Biochemist: The target is a bifunctional protein, a zinc-containing alcohol dehydrogenase from Lentilactobacillus.

Target sequence: MTTNEGKMNAIVINQYGDENVLTPQQVDIPTINANQLLVKVQSIGVNPIDWKTRKGLRQKRYPFDFPIILGQEMAGTVVKTGEATTGFKVDDEVIGYGTPSNRGTYAEYYAIDADQALTNHQAFRLKKQRAWGWPELPRGKPSLMPAN

Starting minibinder: MSREATELFSNLVGIAISHRKGLMTEKEMRVLVKLHLGQKSGLMDDDLADEVIAAVDAFALKGDPKPLAKFLEKWKAYLEEQRRREAAQ

In silico complex, binder last:
Amino acid sequence: MTTNEGKMNAIVINQYGDENVLTPQQVDIPTINANQLLVKVQSIGVNPIDWKTRKGLRQKRYPFDFPIILGQEMAGTVVKTGEATTGFKVDDEVIGYGTPSNRGTYAEYYAIDADQALTNHQAFRLKKQRAWGWPELPRGKPSLMPAN
Amino acid sequence: MSREATELFSNLVGIAISHRKGLMTEKEMRVLVKLHLGQKSGLMDDDLADEVIAAVDAFALKGDPKPLAKFLEKWKAYLEEQRRREAAQ
Repeated sequence: MTTNEGKMNAIVINQYGDENVLTPQQVDIPTINANQLLVKVQSIGVNPIDWKTRKGLRQKRYPFDFPIILGQEMAGTVVKTGEATTGFKVDDEVIGYGTPSNRGTYAEYYAIDADQALTNHQAFRLKKQRAWGWPELPRGKPSLMPAN
Repeated sequence: MSREATELFSNLVGIAISHRKGLMTEKEMRVLVKLHLGQKSGLMDDDLADEVIAAVDAFALKGDPKPLAKFLEKWKAYLEEQRRREAAQ
């Protein structure tokens, strides 16, 4: 039985390298500040910036401490809102693209600034209004558990 | 420029135009710009990405297209240099 004492499954790297450095690991569920949302991740965008980070190509600009959870793009369900956030509530479906950090989206939970997220309702309204430049939405869930 | 790079630039300009037409808020524009840049993050380095974000803001918020024009010239040079490096391998 997995406890809910603030732990989650994630895919981390403990060193820079090729794909073999990706390692399942339990880490703390992120805490959020007043301007953030805590999101239960349903799917992630896998983008070139993720493997650039994994390979260490961004470390001069972003000297993150290990372990690093990769990823900046996700879709998911809000499970907690910071006190200063507006326009979001628990159970909202959201998409977003967060700032670079060592606590990214390849995990069960993700902390994102509310300014970096849209509700799915907002996203679909923009698409229906034919807003130019609509991007692809995240398509897959991260594999957070080893195969048994 | 490649088709992929042309499509990215066209999408970013289109987002700025949509904001100027009142079809999206500044926050909505910023999230969409970041999503596009992330999805195409192989086409530029972090410094160029920061520059294009500022250039989109200048056009969307102030109606000033000159930073986008300057970005495009820098970006074309960057992409040609990446192509030369790949061809030399």

Structural biologist: Every structure and binding outcome here comes from computational prediction, not measurement.

Biochemist: What does G38I do in the first round?

Structural biologist: It brings a large predicted loss. Binder Gly38, in helix 2, grazes target Asn47, Pro48 and Tyr97. With isoleucine the binder cannot be placed reliably, which suggests little room for a branched side chain.

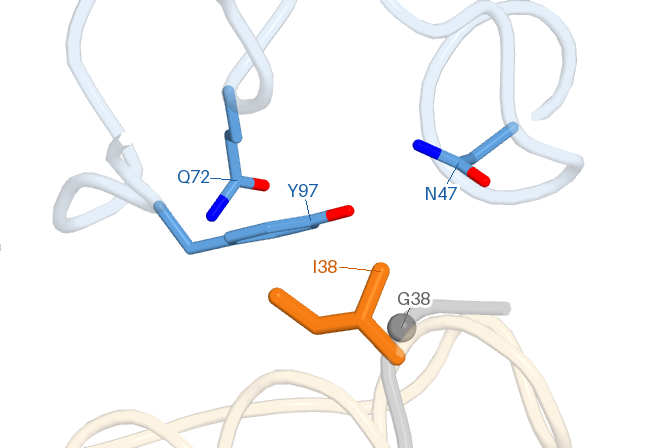
G38I near target Asn47, Gln72 and Tyr97, with the old residue gray, the new one orange and target residues blue. In every panel, a dashed line is a polar contact in that particular model; the text counts only contacts that most of the models share.

Biochemist: What about M44V, in the loop after helix 2?

Structural biologist: It is predicted to bind far worse. Binder Met44 only brushes target Lys52, so its contacts do not explain why the variant has no dependable pose.

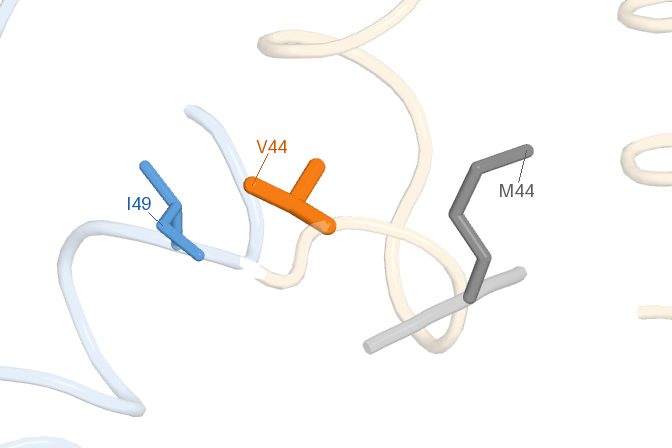
M44V laid onto the earlier pose, beside target Ile49.

Biochemist: And Q39T, in helix 2?

Structural biologist: That is expected to hurt badly. Binder Gln39 hydrogen-bonds to target Glu73. Threonine is polar too but may be too short to reach, and the binder's placement becomes uncertain.

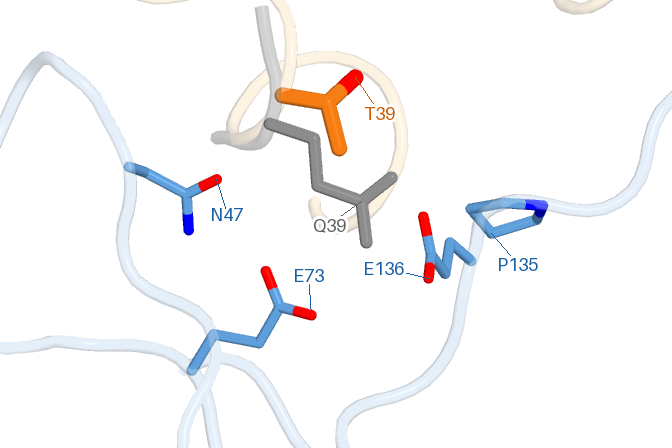
Q39T among target Asn47, Glu73, Pro135 and Glu136.

Biochemist: How does D50E fare in helix 3?

Structural biologist: The modelled interface deteriorates sharply. Binder Asp50 forms a salt bridge with target Arg61. Glutamate keeps the charge, yet no convincing complex emerges, perhaps because its extra length misplaces the carboxylate.

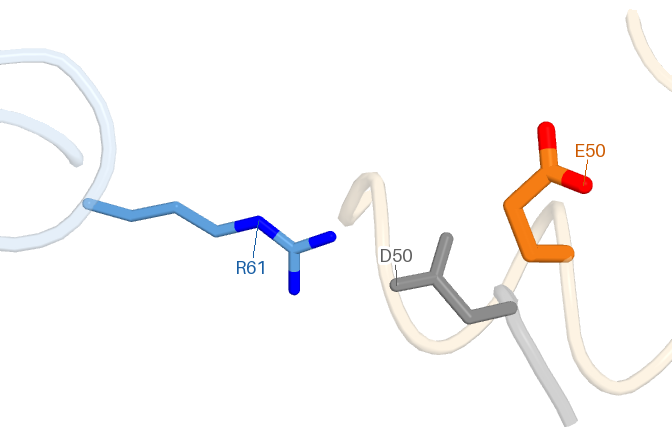
D50E overlaid on the earlier pose, with target Arg61.

Biochemist: What happens with L35I+G42D?

Structural biologist: The modelled interface improves, making this the best design so far. In helix 2, binder Leu35 rests against target Glu73, Tyr97 and Pro135; isoleucine keeps the two ring contacts. In the following loop, binder Gly42 skims target Pro48 and Lys52, whereas aspartate packs against Pro48. Its charge may also suit the nearby lysine, though no salt bridge appears. Both mutations carry forward, and neither can be credited alone.

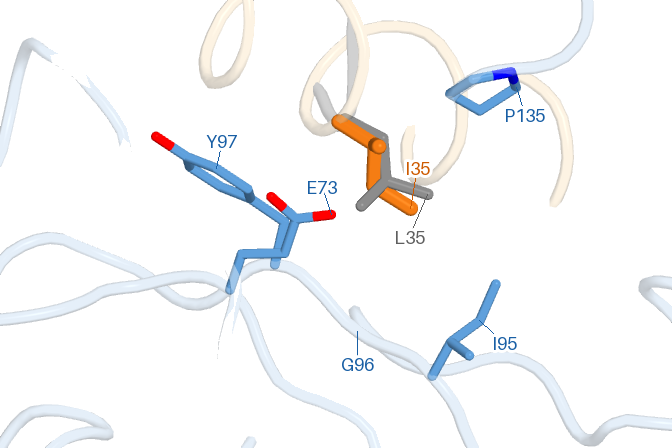
L35I beside target Glu73, Tyr97 and Pro135.

Biochemist: On that design, what does I15E+L23P do?

Structural biologist: It is predicted to be very harmful. Binder Ile15, in helix 1, lies against target Trp132, while binder Leu23, in a loop, grazes target Arg125, Leu126 and Gln129. The variant has no reliable pose. A charge beside tryptophan or proline's backbone restriction could be responsible.

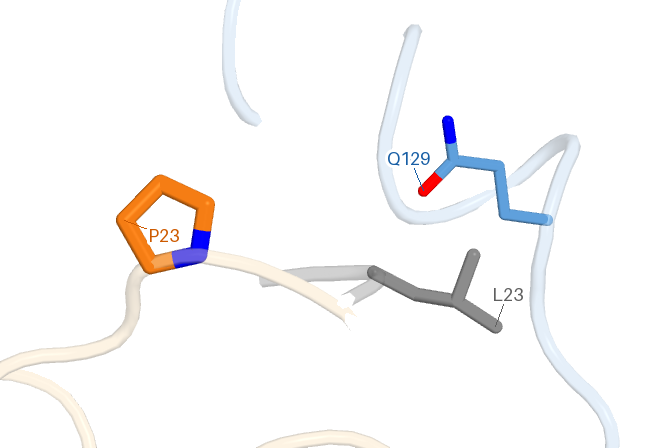
L23P laid onto the earlier pose, near target Gln129.

Biochemist: And N11V+G38D?

Structural biologist: The predicted loss is large, and the pose is unresolved. Binder Asn11, in helix 1, hydrogen-bonds to the backbone of target Gly133, which valine's side chain cannot do. Aspartate may also crowd the space at binder Gly38, but the effects cannot be separated.

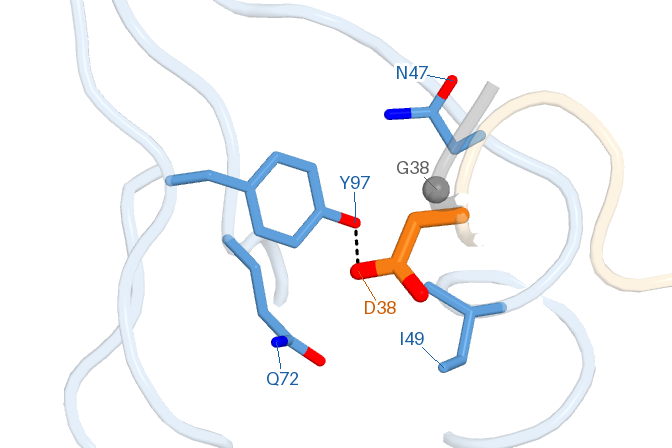
G38D among target Asn47, Ile49, Gln72 and Tyr97.

Biochemist: What comes of E28Q+S41D?

Structural biologist: The pair is predicted to bind much worse. Binder Glu28, in helix 2, forms a salt bridge with target Arg125 and a hydrogen bond with Gln122. Neutral glutamine loses both but still touches target Leu118 and Leu126. In the loop, binder Asp41 keeps serine's bonds to target Ile49 and Lys52 and adds contact with Pro48. That points toward E28Q without isolating it.

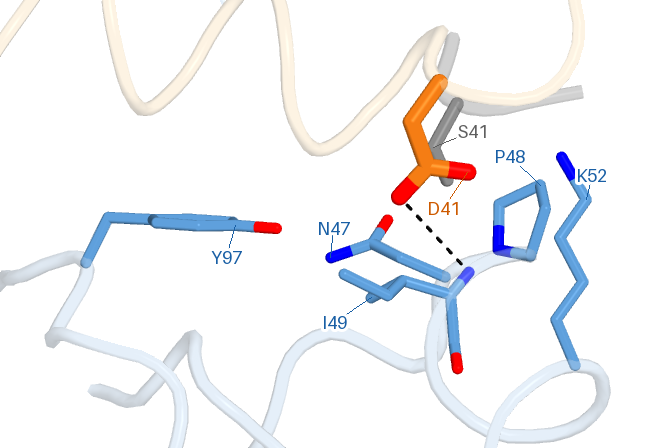
S41D beside target Pro48, Ile49 and Lys52.

Biochemist: How does M44V behave with L35I+G42D in place?

Structural biologist: Here it is predicted to be harmless, though it is not kept. Valine, like methionine, only brushes target Lys52. Its heavy cost in the starting design shows that a mutation's predicted effect can depend on the surrounding sequence.

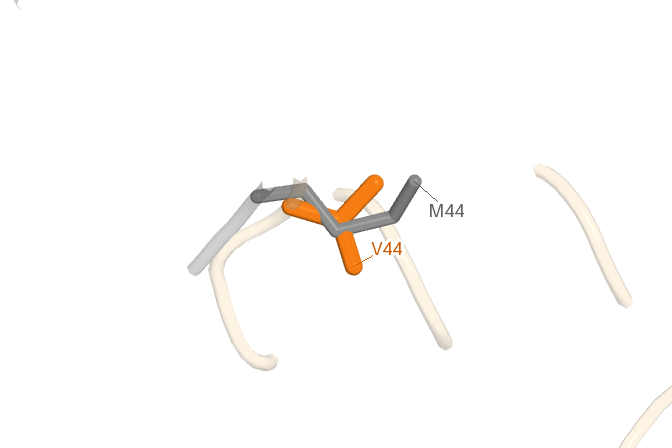
M44V, with no target residue close enough to be drawn.

Biochemist: What about H36I, in helix 2?

Structural biologist: Predicted binding is about the same, and histidine stays. Binder His36 hydrogen-bonds to the backbone of target Gly133 and leans on Pro135. Isoleucine keeps only the proline contact, so nonpolar packing may be enough here.

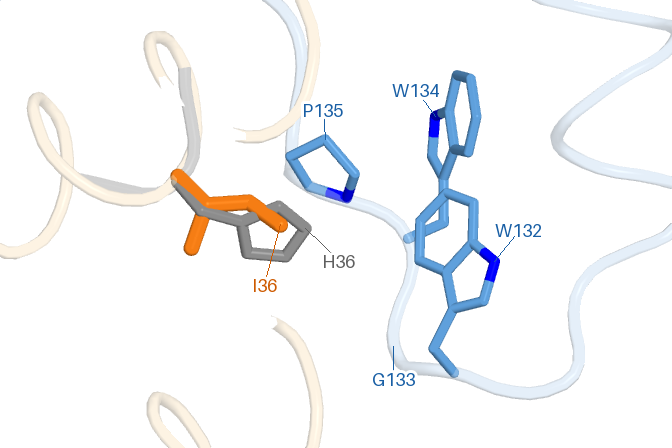
H36I alongside target Trp132, Gly133, Trp134 and Pro135.

Biochemist: And S41V+L61N?

Structural biologist: The modelled interface deteriorates greatly. Binder Ser41 packs against target Ile49, bonds to its backbone, and uses its own backbone to bond to target Lys52. Valine holds none of these contacts. Binder Asp42 picks up the lysine, but elsewhere the Glu28 bond to target Gln122 goes, as do the Asp46 and Asp50 contacts with target Arg61. Binder position 61, in helix 3, has no lasting target contact either way, though asparagine might disturb the fold.

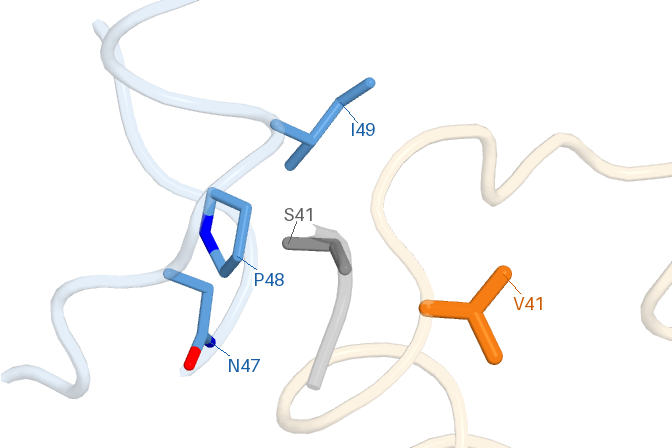
S41V near target Asn47, Pro48 and Ile49.

Biochemist: What does V31R+D42E give?

Structural biologist: A large predicted loss, with no trustworthy pose. Binder Val31, in helix 2, nestles against target Gln116 and Leu118, where a long, charged arginine may fit poorly. Lengthening binder Asp42 could also upset its contact with target Pro48.

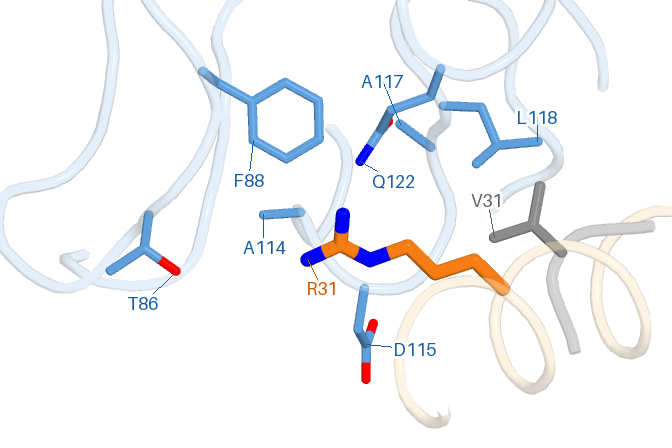
V31R among target Phe88, Asp115, Leu118 and Gln122.

Biochemist: And V31Y alone?

Structural biologist: It is expected to hurt severely. Tyrosine keeps target Leu118 but trades Gln116 for Ile95 and Gly96. Binder Leu32 and Ile35 gain contacts with target Pro135 and Glu73, respectively, while binder Glu28 loses target Leu118 and Gln122. The bulky ring seems to shift how the helix sits.

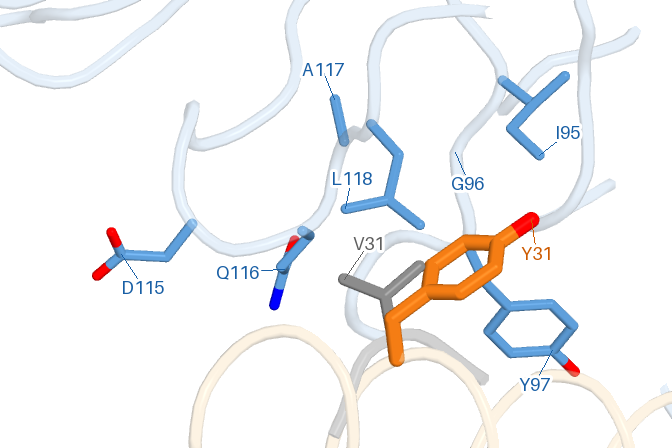
V31Y beside target Ile95, Gly96, Gln116 and Leu118.

Biochemist: How does the round with E28K go?

Structural biologist: The design is predicted to bind far worse. Lysine touches target Leu118 and Gln122, but gives up the Arg125 salt bridge, the Gln122 hydrogen bond and the Leu126 contact. Together with the glutamine variant, this suggests that the target's arginine favors a negative partner.

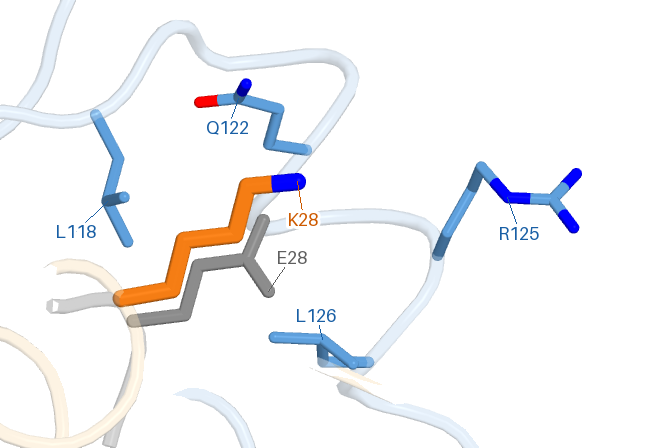
E28K with target Leu118, Gln122, Arg125 and Leu126.

Biochemist: What about K27S+G38H?

Structural biologist: Together they are predicted to be very harmful. Binder Lys27, in helix 2, bonds to the backbones of target Ala114 and Ala117 and lies along Asp115. The shorter serine bonds only to the Asp115 backbone. Binder His38 gains packing on target Ile49 and Tyr97, plus a hydrogen bond to that tyrosine. Lost reach, crowding where glycine was, or both may outweigh those additions.

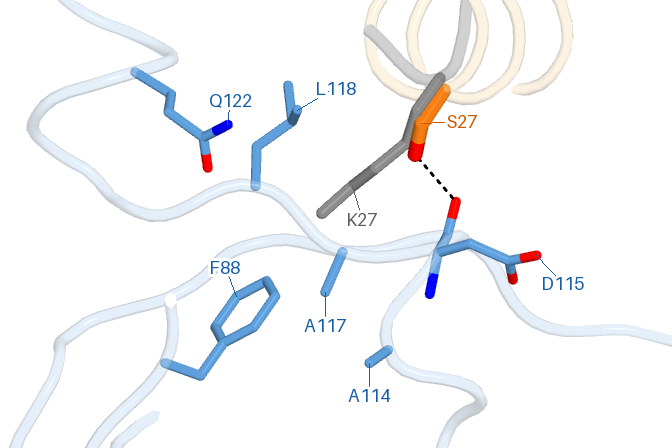
K27S near target Ala114, Asp115 and Ala117.

Biochemist: And L23H+M44D?

Structural biologist: The modelled interface deteriorates markedly. Both loop positions go from glancing contact to definite interactions: binder His23 bonds through its backbone to target Arg125, and binder Asp44 touches target Ile49 and forms a salt bridge with Arg58. However, binder Ser41 loses its hold on target Ile49 and Lys52, which may matter more.

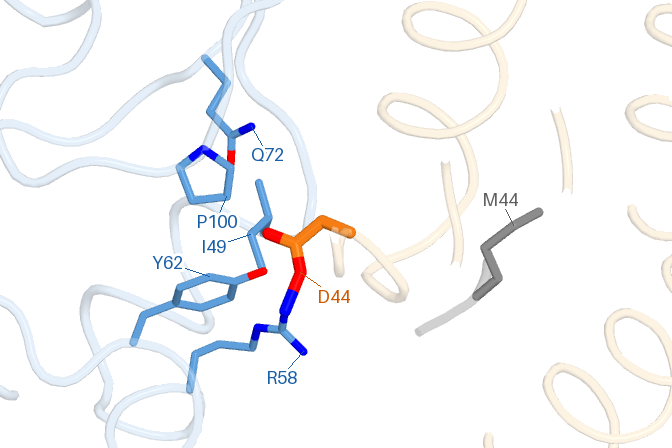
M44D near target Ile49 and Arg58, with the old binder laid onto the new pose.

Biochemist: What does I15L change?

Structural biologist: It is predicted to be neutral and is not carried forward. This binder side chain stays hydrophobic and moves from target Trp132 to Gly133. Binder Leu32 and His36 add packing on target Pro135 and Gly133, respectively, without evident benefit.

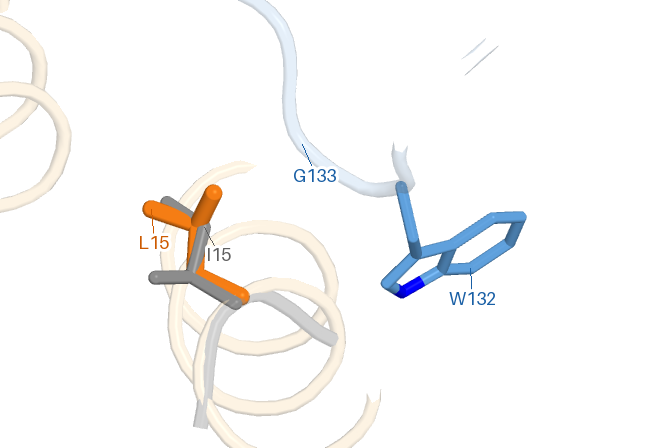
I15L beside target Trp132 and Gly133.

Biochemist: And K34M, in helix 2?

Structural biologist: It gives a predicted gain and is kept. Both side chains lie against target Tyr97, but methionine offers an uncharged, flexible surface that may suit the aromatic ring better. Binder Glu28 loses its hydrogen bond to target Gln122, suggesting that bond is dispensable.

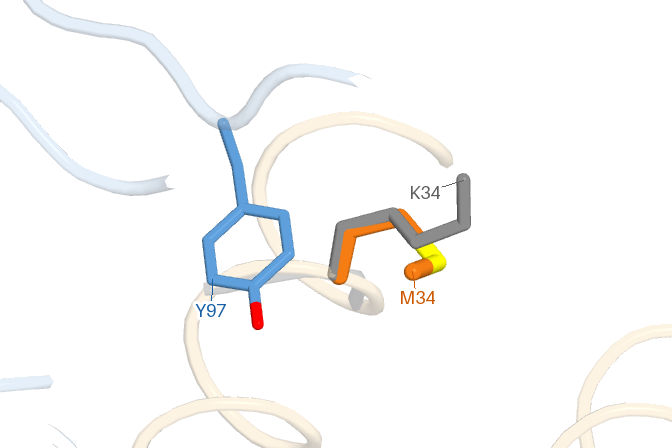
K34M beside target Tyr97.

Biochemist: Which design is best overall?

Structural biologist: The one carrying K34M+L35I+G42D, which is predicted to bind far better than the start, with a confidently modelled interface.

Its sequence: MSREATELFSNLVGIAISHRKGLMTEKEMRVLVMIHLGQKSDLMDDDLADEVIAAVDAFALKGDPKPLAKFLEKWKAYLEEQRRREAAQ

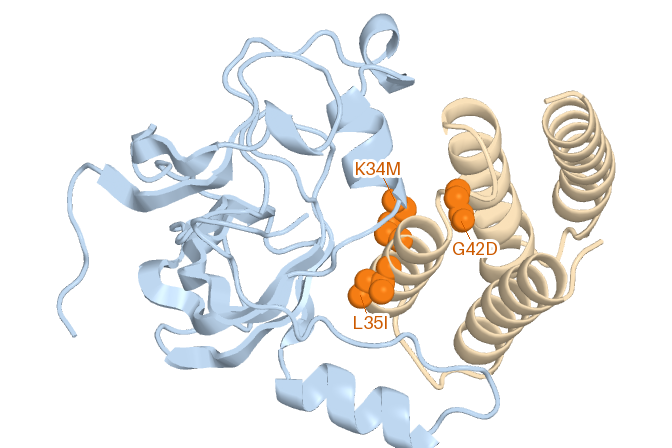
The final complex, with the target pale blue, the binder pale orange and the side chains changed by K34M+L35I+G42D as orange spheres.

Biochemist: So what does this target want from a binder?

Structural biologist: The predictions favor an interface built on helix 2, with moderately sized nonpolar side chains: binder Val31 against target Leu118, Leu32 against target Trp134, Met34 against target Tyr97, and Ile35 against target Tyr97 and Pro135. Around these they favor polar groups with suitable reach and charge: binder Lys27 for the target backbone at Ala114 and Ala117, Glu28 for target Arg125, and Gln39 for target Glu73.

Beyond that helix, they favor binder Ser41 and Asp42 along target Pro48, Ile49 and Lys52, and the binder's acidic Asp46, Asp47 and Asp50 facing target Arg58 and Arg61.

They disfavor bulk at binder position 31, replacing Gly38, removing the negative charge at 28, shortening Gln39 and lengthening Asp50. Several of those warnings rest partly on paired mutations, and new contacts are not expected to help much when they displace established ones.